How can an antibody hold a surface where greasy side chains lie right beside charged ones? That was the problem posed by this site on a GCN5-related N-acetyl-transferase family protein from Sphingobium. A helical stretch presented D83, R84 and Q89, while the flanking segments offered P73, L92, L94, D95 and exposed backbone. All structures and outcomes here were computed, so every change in binding is a prediction that no experiment has measured.

The target sequence: MDELQNVRDNEGEGRYELEGEGGTAIATYDRRDGALVFTHTQVPKALEGQGIASRLIAGALADVREKGLKVVPLCGFVAGYLDRHPEDQDLLALDAPG

The starting antibody Fv: VH: QVQLVQSGAEVKKPGASVKVSCKASGYTITNYGMSWVRQAPGQGLEWMGVIFTDGSTDYAQKLQGRVTMTTDTSTSTAYMELRSLRSDDTAVYYCARSVARIMGVWGQGTTVTVSS VL: DIQMTQSPSSLSASVGDRVTITCRASEDIDKWLSWYQQKPGKAPKLLIYAASNLLTGVPSRFSGSGSGTDFTLTISSLQPEDFATYYCQQSDSPPTFGQGTKLEIK

Numbering runs sequentially along each chain, not by an antibody scheme. Antibody residues are marked heavy or light, and unmarked residues are the target's. Each trial was built on the best design so far, the parent.

The first trial combined heavy T30I, heavy I102M and light Y49K. The threonine had grazed G76, the isoleucine had rested on Q89, and the tyrosine had lain against L92 and L94, hydrogen bonding to their backbone. Predicted binding was greatly reduced. No reliable pose emerged, so losing the tyrosine's ring was only one plausible cause.

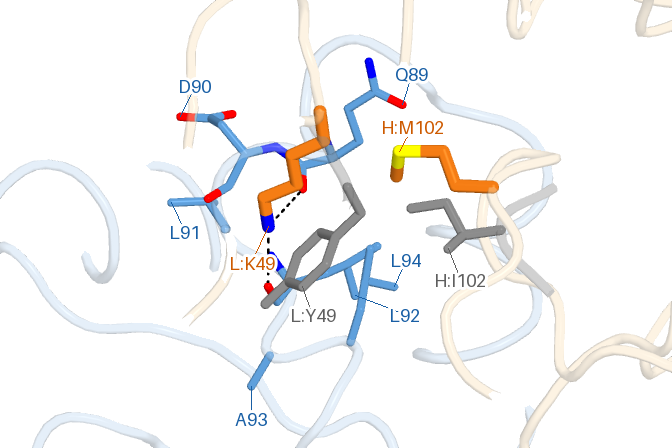
Light Y49K and heavy I102M near Q89, L92 and L94, with old side chains in gray, new ones in orange and target residues in blue. Throughout, dashed lines are the polar contacts of just the one model drawn; the text counts only contacts that most of the models share.

Next came heavy Y32F, light W32E and light T56E. The tyrosine had touched P73 and bonded to its backbone, the tryptophan had covered P86, E87, Q89 and D90, and the threonine had hydrogen bonded along L94 to A96. Predicted binding was essentially unchanged, and the parent stayed. The phenylalanine lost the bond, the glutamates sat near like charges at E87 and D95, and light K31 lost its salt bridge to D90. New contacts from heavy I102 and light A50 may have compensated.

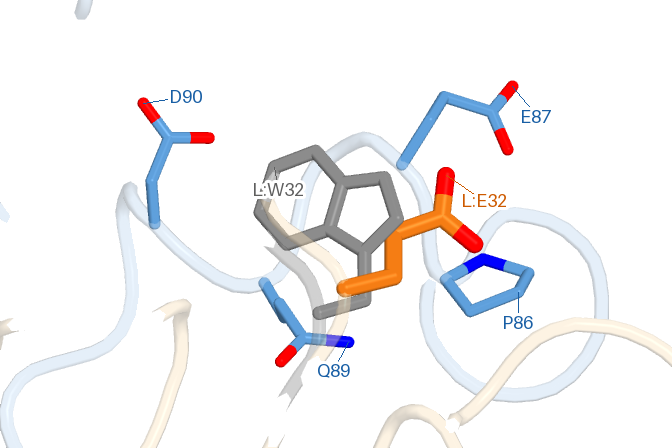
Light W32E beside P86, E87, Q89 and D90.

Trial three brought heavy G104R, light W32H and light L55T. The glycine had scarcely reached P97, the tryptophan lay over P86 and its neighbors, and the leucine leaned on L94, D95 and A96. The predicted effect was positive, and this became the parent. The arginine lay along L94 and formed a salt bridge with D95, the histidine bonded to the backbone of P86, and the threonine only brushed D95. Arginine seemed well suited to a leucine beside an acid, having both a hydrocarbon stem and a positive tip, but its share of the gain was not isolated.

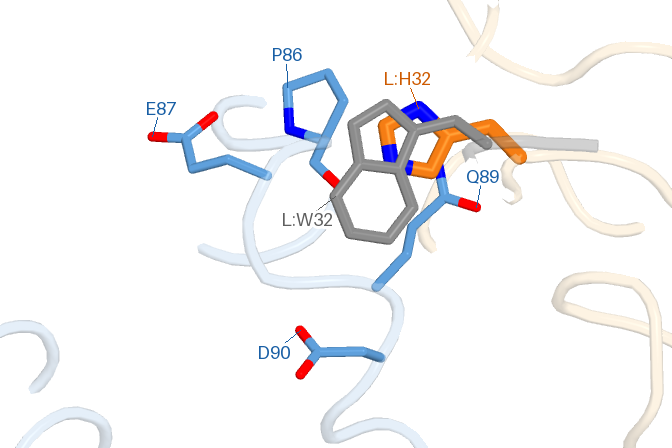
Light W32H among P86, E87, Q89 and D90.

Heavy I102L was then tried alone, where isoleucine had made only faint contact with Q89, L92 and L94. The variant ranked far lower. Yet leucine settled against Q89 and L94, and contacts appeared elsewhere, while light Y49 lost its bond to the L94 backbone. Perhaps the shifted branch disturbed that arrangement; the contacts did not explain so large a fall.

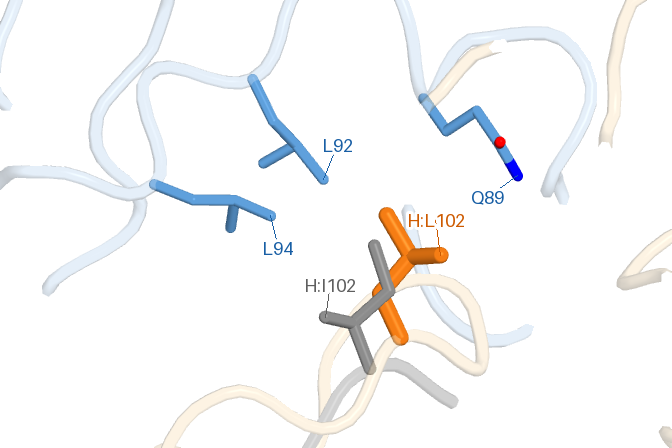
Heavy I102L near Q89, L92 and L94.

In trial five, light T56S replaced a threonine that held D95 through both backbone and side chain. Predicted binding hardly moved, and the threonine stayed. Serine kept the backbone bond and the close contact, suggesting that the side-chain bond added little.

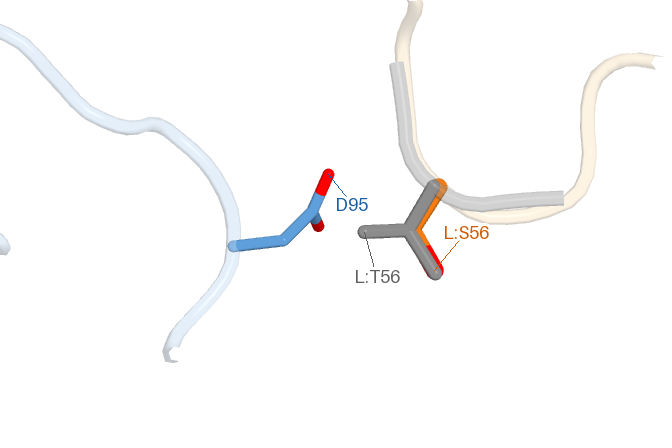
Light T56S next to D95.

Light Y49T followed, at the framework tyrosine that rested on L94 and bonded to its backbone. The predicted effect was strongly negative, with no dependable pose. This single replacement pointed squarely to the tyrosine. Threonine also has a hydroxyl, but presumably could neither carry it far enough nor cover the leucine.

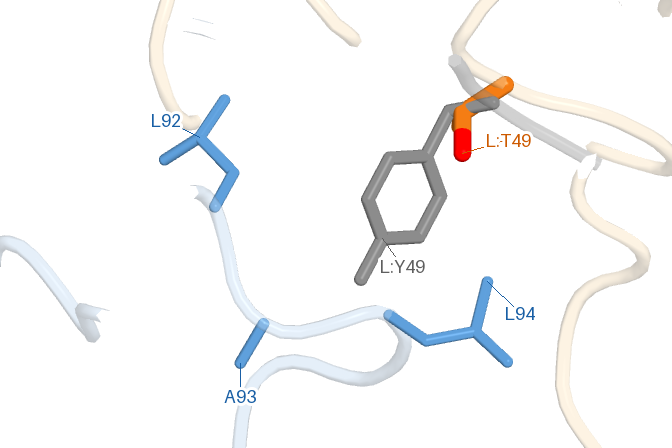
Light Y49T facing L92, A93 and L94.

Trial seven joined heavy Y32F and T53E with light N53M and S91N. The old residues had, respectively, bonded to the P73 backbone, bonded to the G76 backbone, skimmed L92 and bonded to Q89. This design ranked far below the parent. The phenylalanine moved onto L74 and A79, and the glutamate paired with R84 but also approached D83. The methionine found no steady partner, the asparagine made only slight contact, and heavy N31 lost its bond to G76. Those lost hydrogen bonds probably outweighed a salt bridge made beside a like charge.

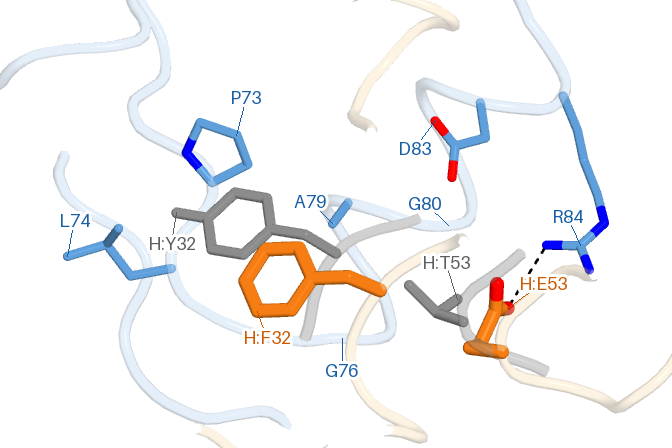
Heavy T53E and Y32F near P73, L74, G76, A79, D83 and R84.

The eighth trial made heavy T30V, G33K and A100D. The threonine and glycine had been just within reach of G76 and D83, while the alanine touched Q89 and bonded to D83 through its own backbone. Predicted binding fell sharply, and no trustworthy pose remained. An aspartate so near D83 could have been repelled, or the lysine may have lacked room.

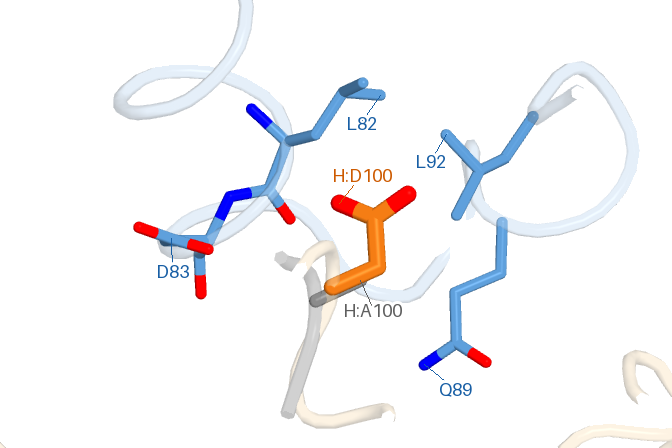
Heavy A100D, laid onto the parent's pose, near L82, D83, Q89 and L92.

Then came heavy F52G, heavy R104D and light D30S. The phenylalanine had rested on D83 and the arginine on L94 and D95, while the aspartate had no lasting contact. The variant ranked much lower and could not be placed with confidence. Removing a ring and reversing the charge opposite D95 were both likely costs.

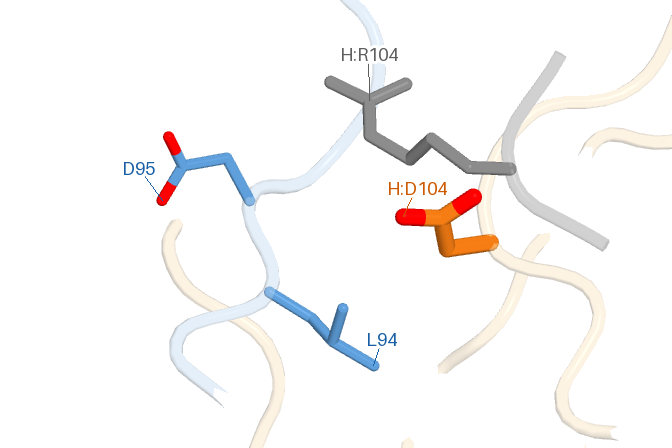
Heavy R104D opposite L94 and D95.

Trial ten combined heavy Y32D, heavy T53P and light Y49Q, whose predecessors had bonded to the backbone at P73, G76 and L94. The predicted effect was heavily negative, again without a credible pose. Giving up backbone bonds at both ends of the site may have left too little to orient the antibody.

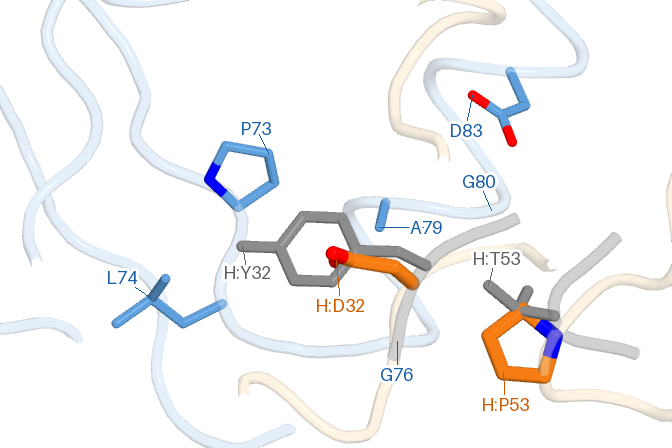
Heavy T53P and Y32D near P73, L74, G76 and D83.

Trial eleven made heavy N31L, Y32H, T53F and A100H. The first three positions had bonded to the backbone between P73 and G76, and the alanine had met D83 and Q89. Predicted binding was severely reduced, with no convincing pose. Leucine and phenylalanine side chains cannot hydrogen bond, and histidine may have crowded the alanine's space, though no single cause was established.

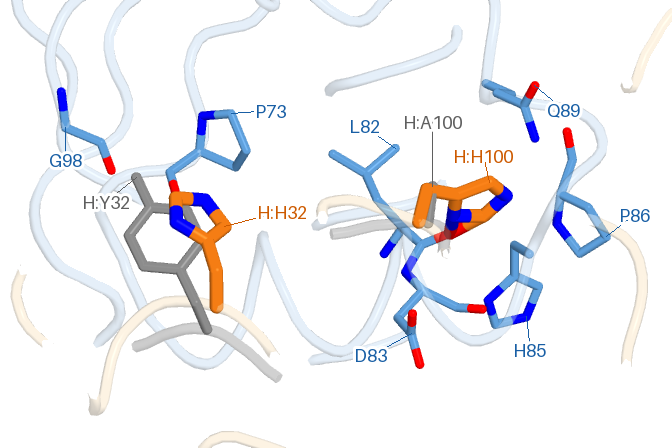
Heavy A100H and Y32H near P73, L82, D83, P86 and Q89.

Light D92R came next, replacing an aspartate that only grazed P86. It ranked higher and became the parent. The arginine also only grazed P86, and contacts from heavy V99 and light S91 were lost, so direct contacts offered no explanation. Trading negative for positive charge may have suited the nearby acids, such as E87 and D90.

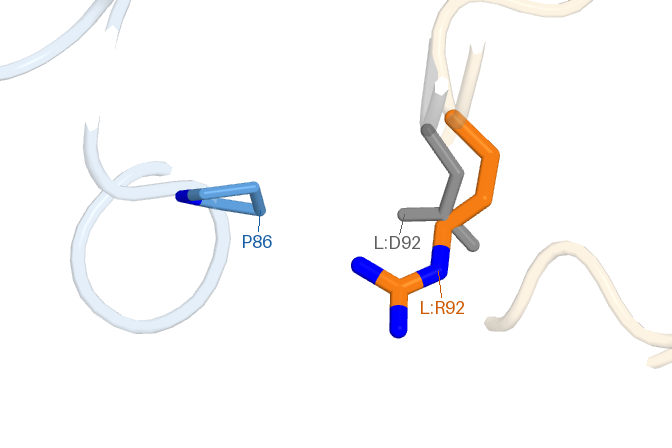
Light D92R near P86.

Trial thirteen brought heavy G33S, R101Y and I102Y together with light T56S. The glycine had lacked a steady partner, the arginine had brushed D83, the isoleucine had skimmed L92 and L94, and the threonine had held D95. Predicted binding was improved, and all four were carried forward. Heavy S33 hydrogen bonded to D83, heavy Y102 lay against L92, heavy Y101 remained marginal, and light S56 kept the backbone bond to D95. Heavy F52 also reached R84. Since light T56S alone had been neutral, the gain probably arose among the heavy replacements.

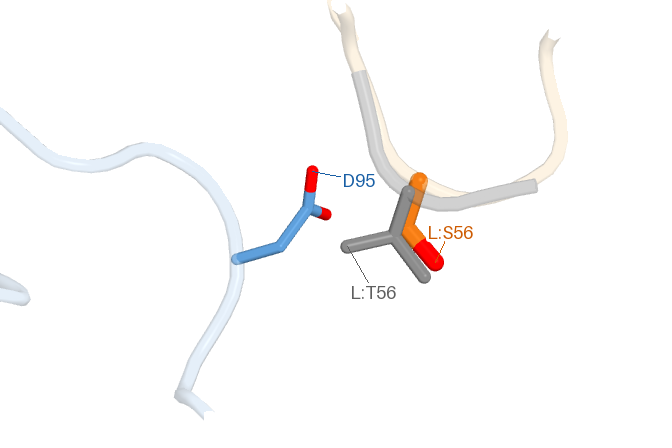
Light T56S beside D95.

Heavy N31A, heavy Y101H and light T55H followed. The asparagine had touched C75 and bonded to the backbone of L74 and G76, whereas the tyrosine had only glancing contact with D83, and the threonine with L94 and D95. The design ranked far lower. Alanine lost the backbone bonds and heavy H101 had no steady partner, although light H55 touched L94 and bonded to D95. The missing asparagine amide seemed the likeliest cause.

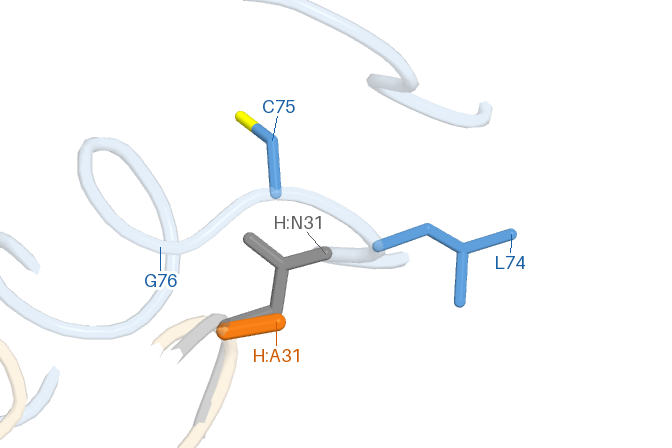
Heavy N31A near L74, C75 and G76.

Trial fifteen made light S56T, where serine touched D95 and bonded to it through the backbone. The predicted effect was negligible, so serine stayed. Threonine restored the side-chain bond, which again seemed to matter little.

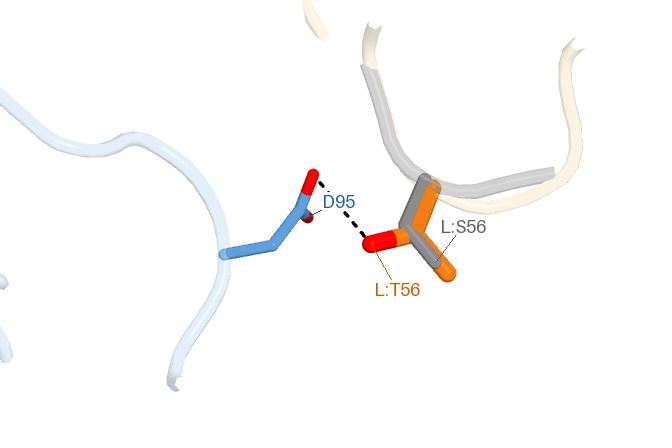
Light S56T next to D95.

The best design was therefore that of trial thirteen, which ranked far above the start and had a confidently predicted interface. It carried heavy G33S, R101Y, I102Y and G104R, and light W32H, L55T, T56S and D92R.

Its sequence: VH: QVQLVQSGAEVKKPGASVKVSCKASGYTITNYSMSWVRQAPGQGLEWMGVIFTDGSTDYAQKLQGRVTMTTDTSTSTAYMELRSLRSDDTAVYYCARSVAYYMRVWGQGTTVTVSS VL: DIQMTQSPSSLSASVGDRVTITCRASEDIDKHLSWYQQKPGKAPKLLIYAASNLTSGVPSRFSGSGSGTDFTLTISSLQPEDFATYYCQQSRSPPTFGQGTKLEIK

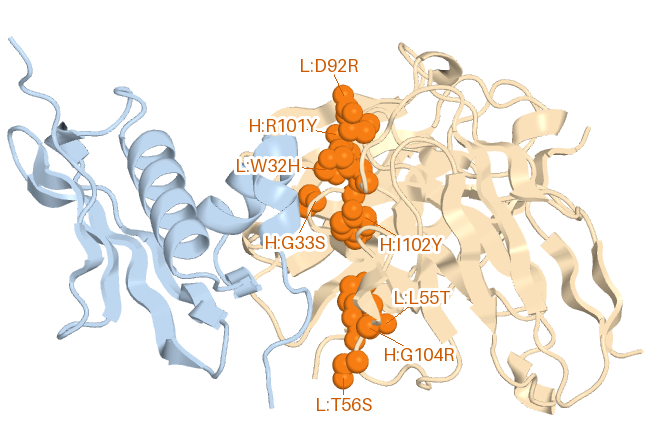
The final complex, with the target in pale blue, the antibody in pale orange and side chains that differ from the start as orange spheres.

What, then, did this target want? The predictions favored polar side chains that reached its exposed backbone: light Y49 at L94, the best-supported case, and heavy N31 and T53 around L74 and G76. Heavy Y32 did the same at P73, although phenylalanine was tolerated in one combination. At D83, they favored small residues, heavy S33 and A100, with the ring of heavy F52 alongside. Heavy V99 and Y102 covered L92, heavy R104 spanned L94 and D95, and light H32 met P86 and Q89, though these were never tested singly. Arginine was preferred to aspartate at light 92, while serine or threonine served equally at light 56.

The predictions argued against replacing light Y49 or putting leucine at heavy 102. Less directly, they disfavored removing the heavy N31 amide, enlarging heavy A100, and placing acids against D83 or giving up the arginine opposite D95.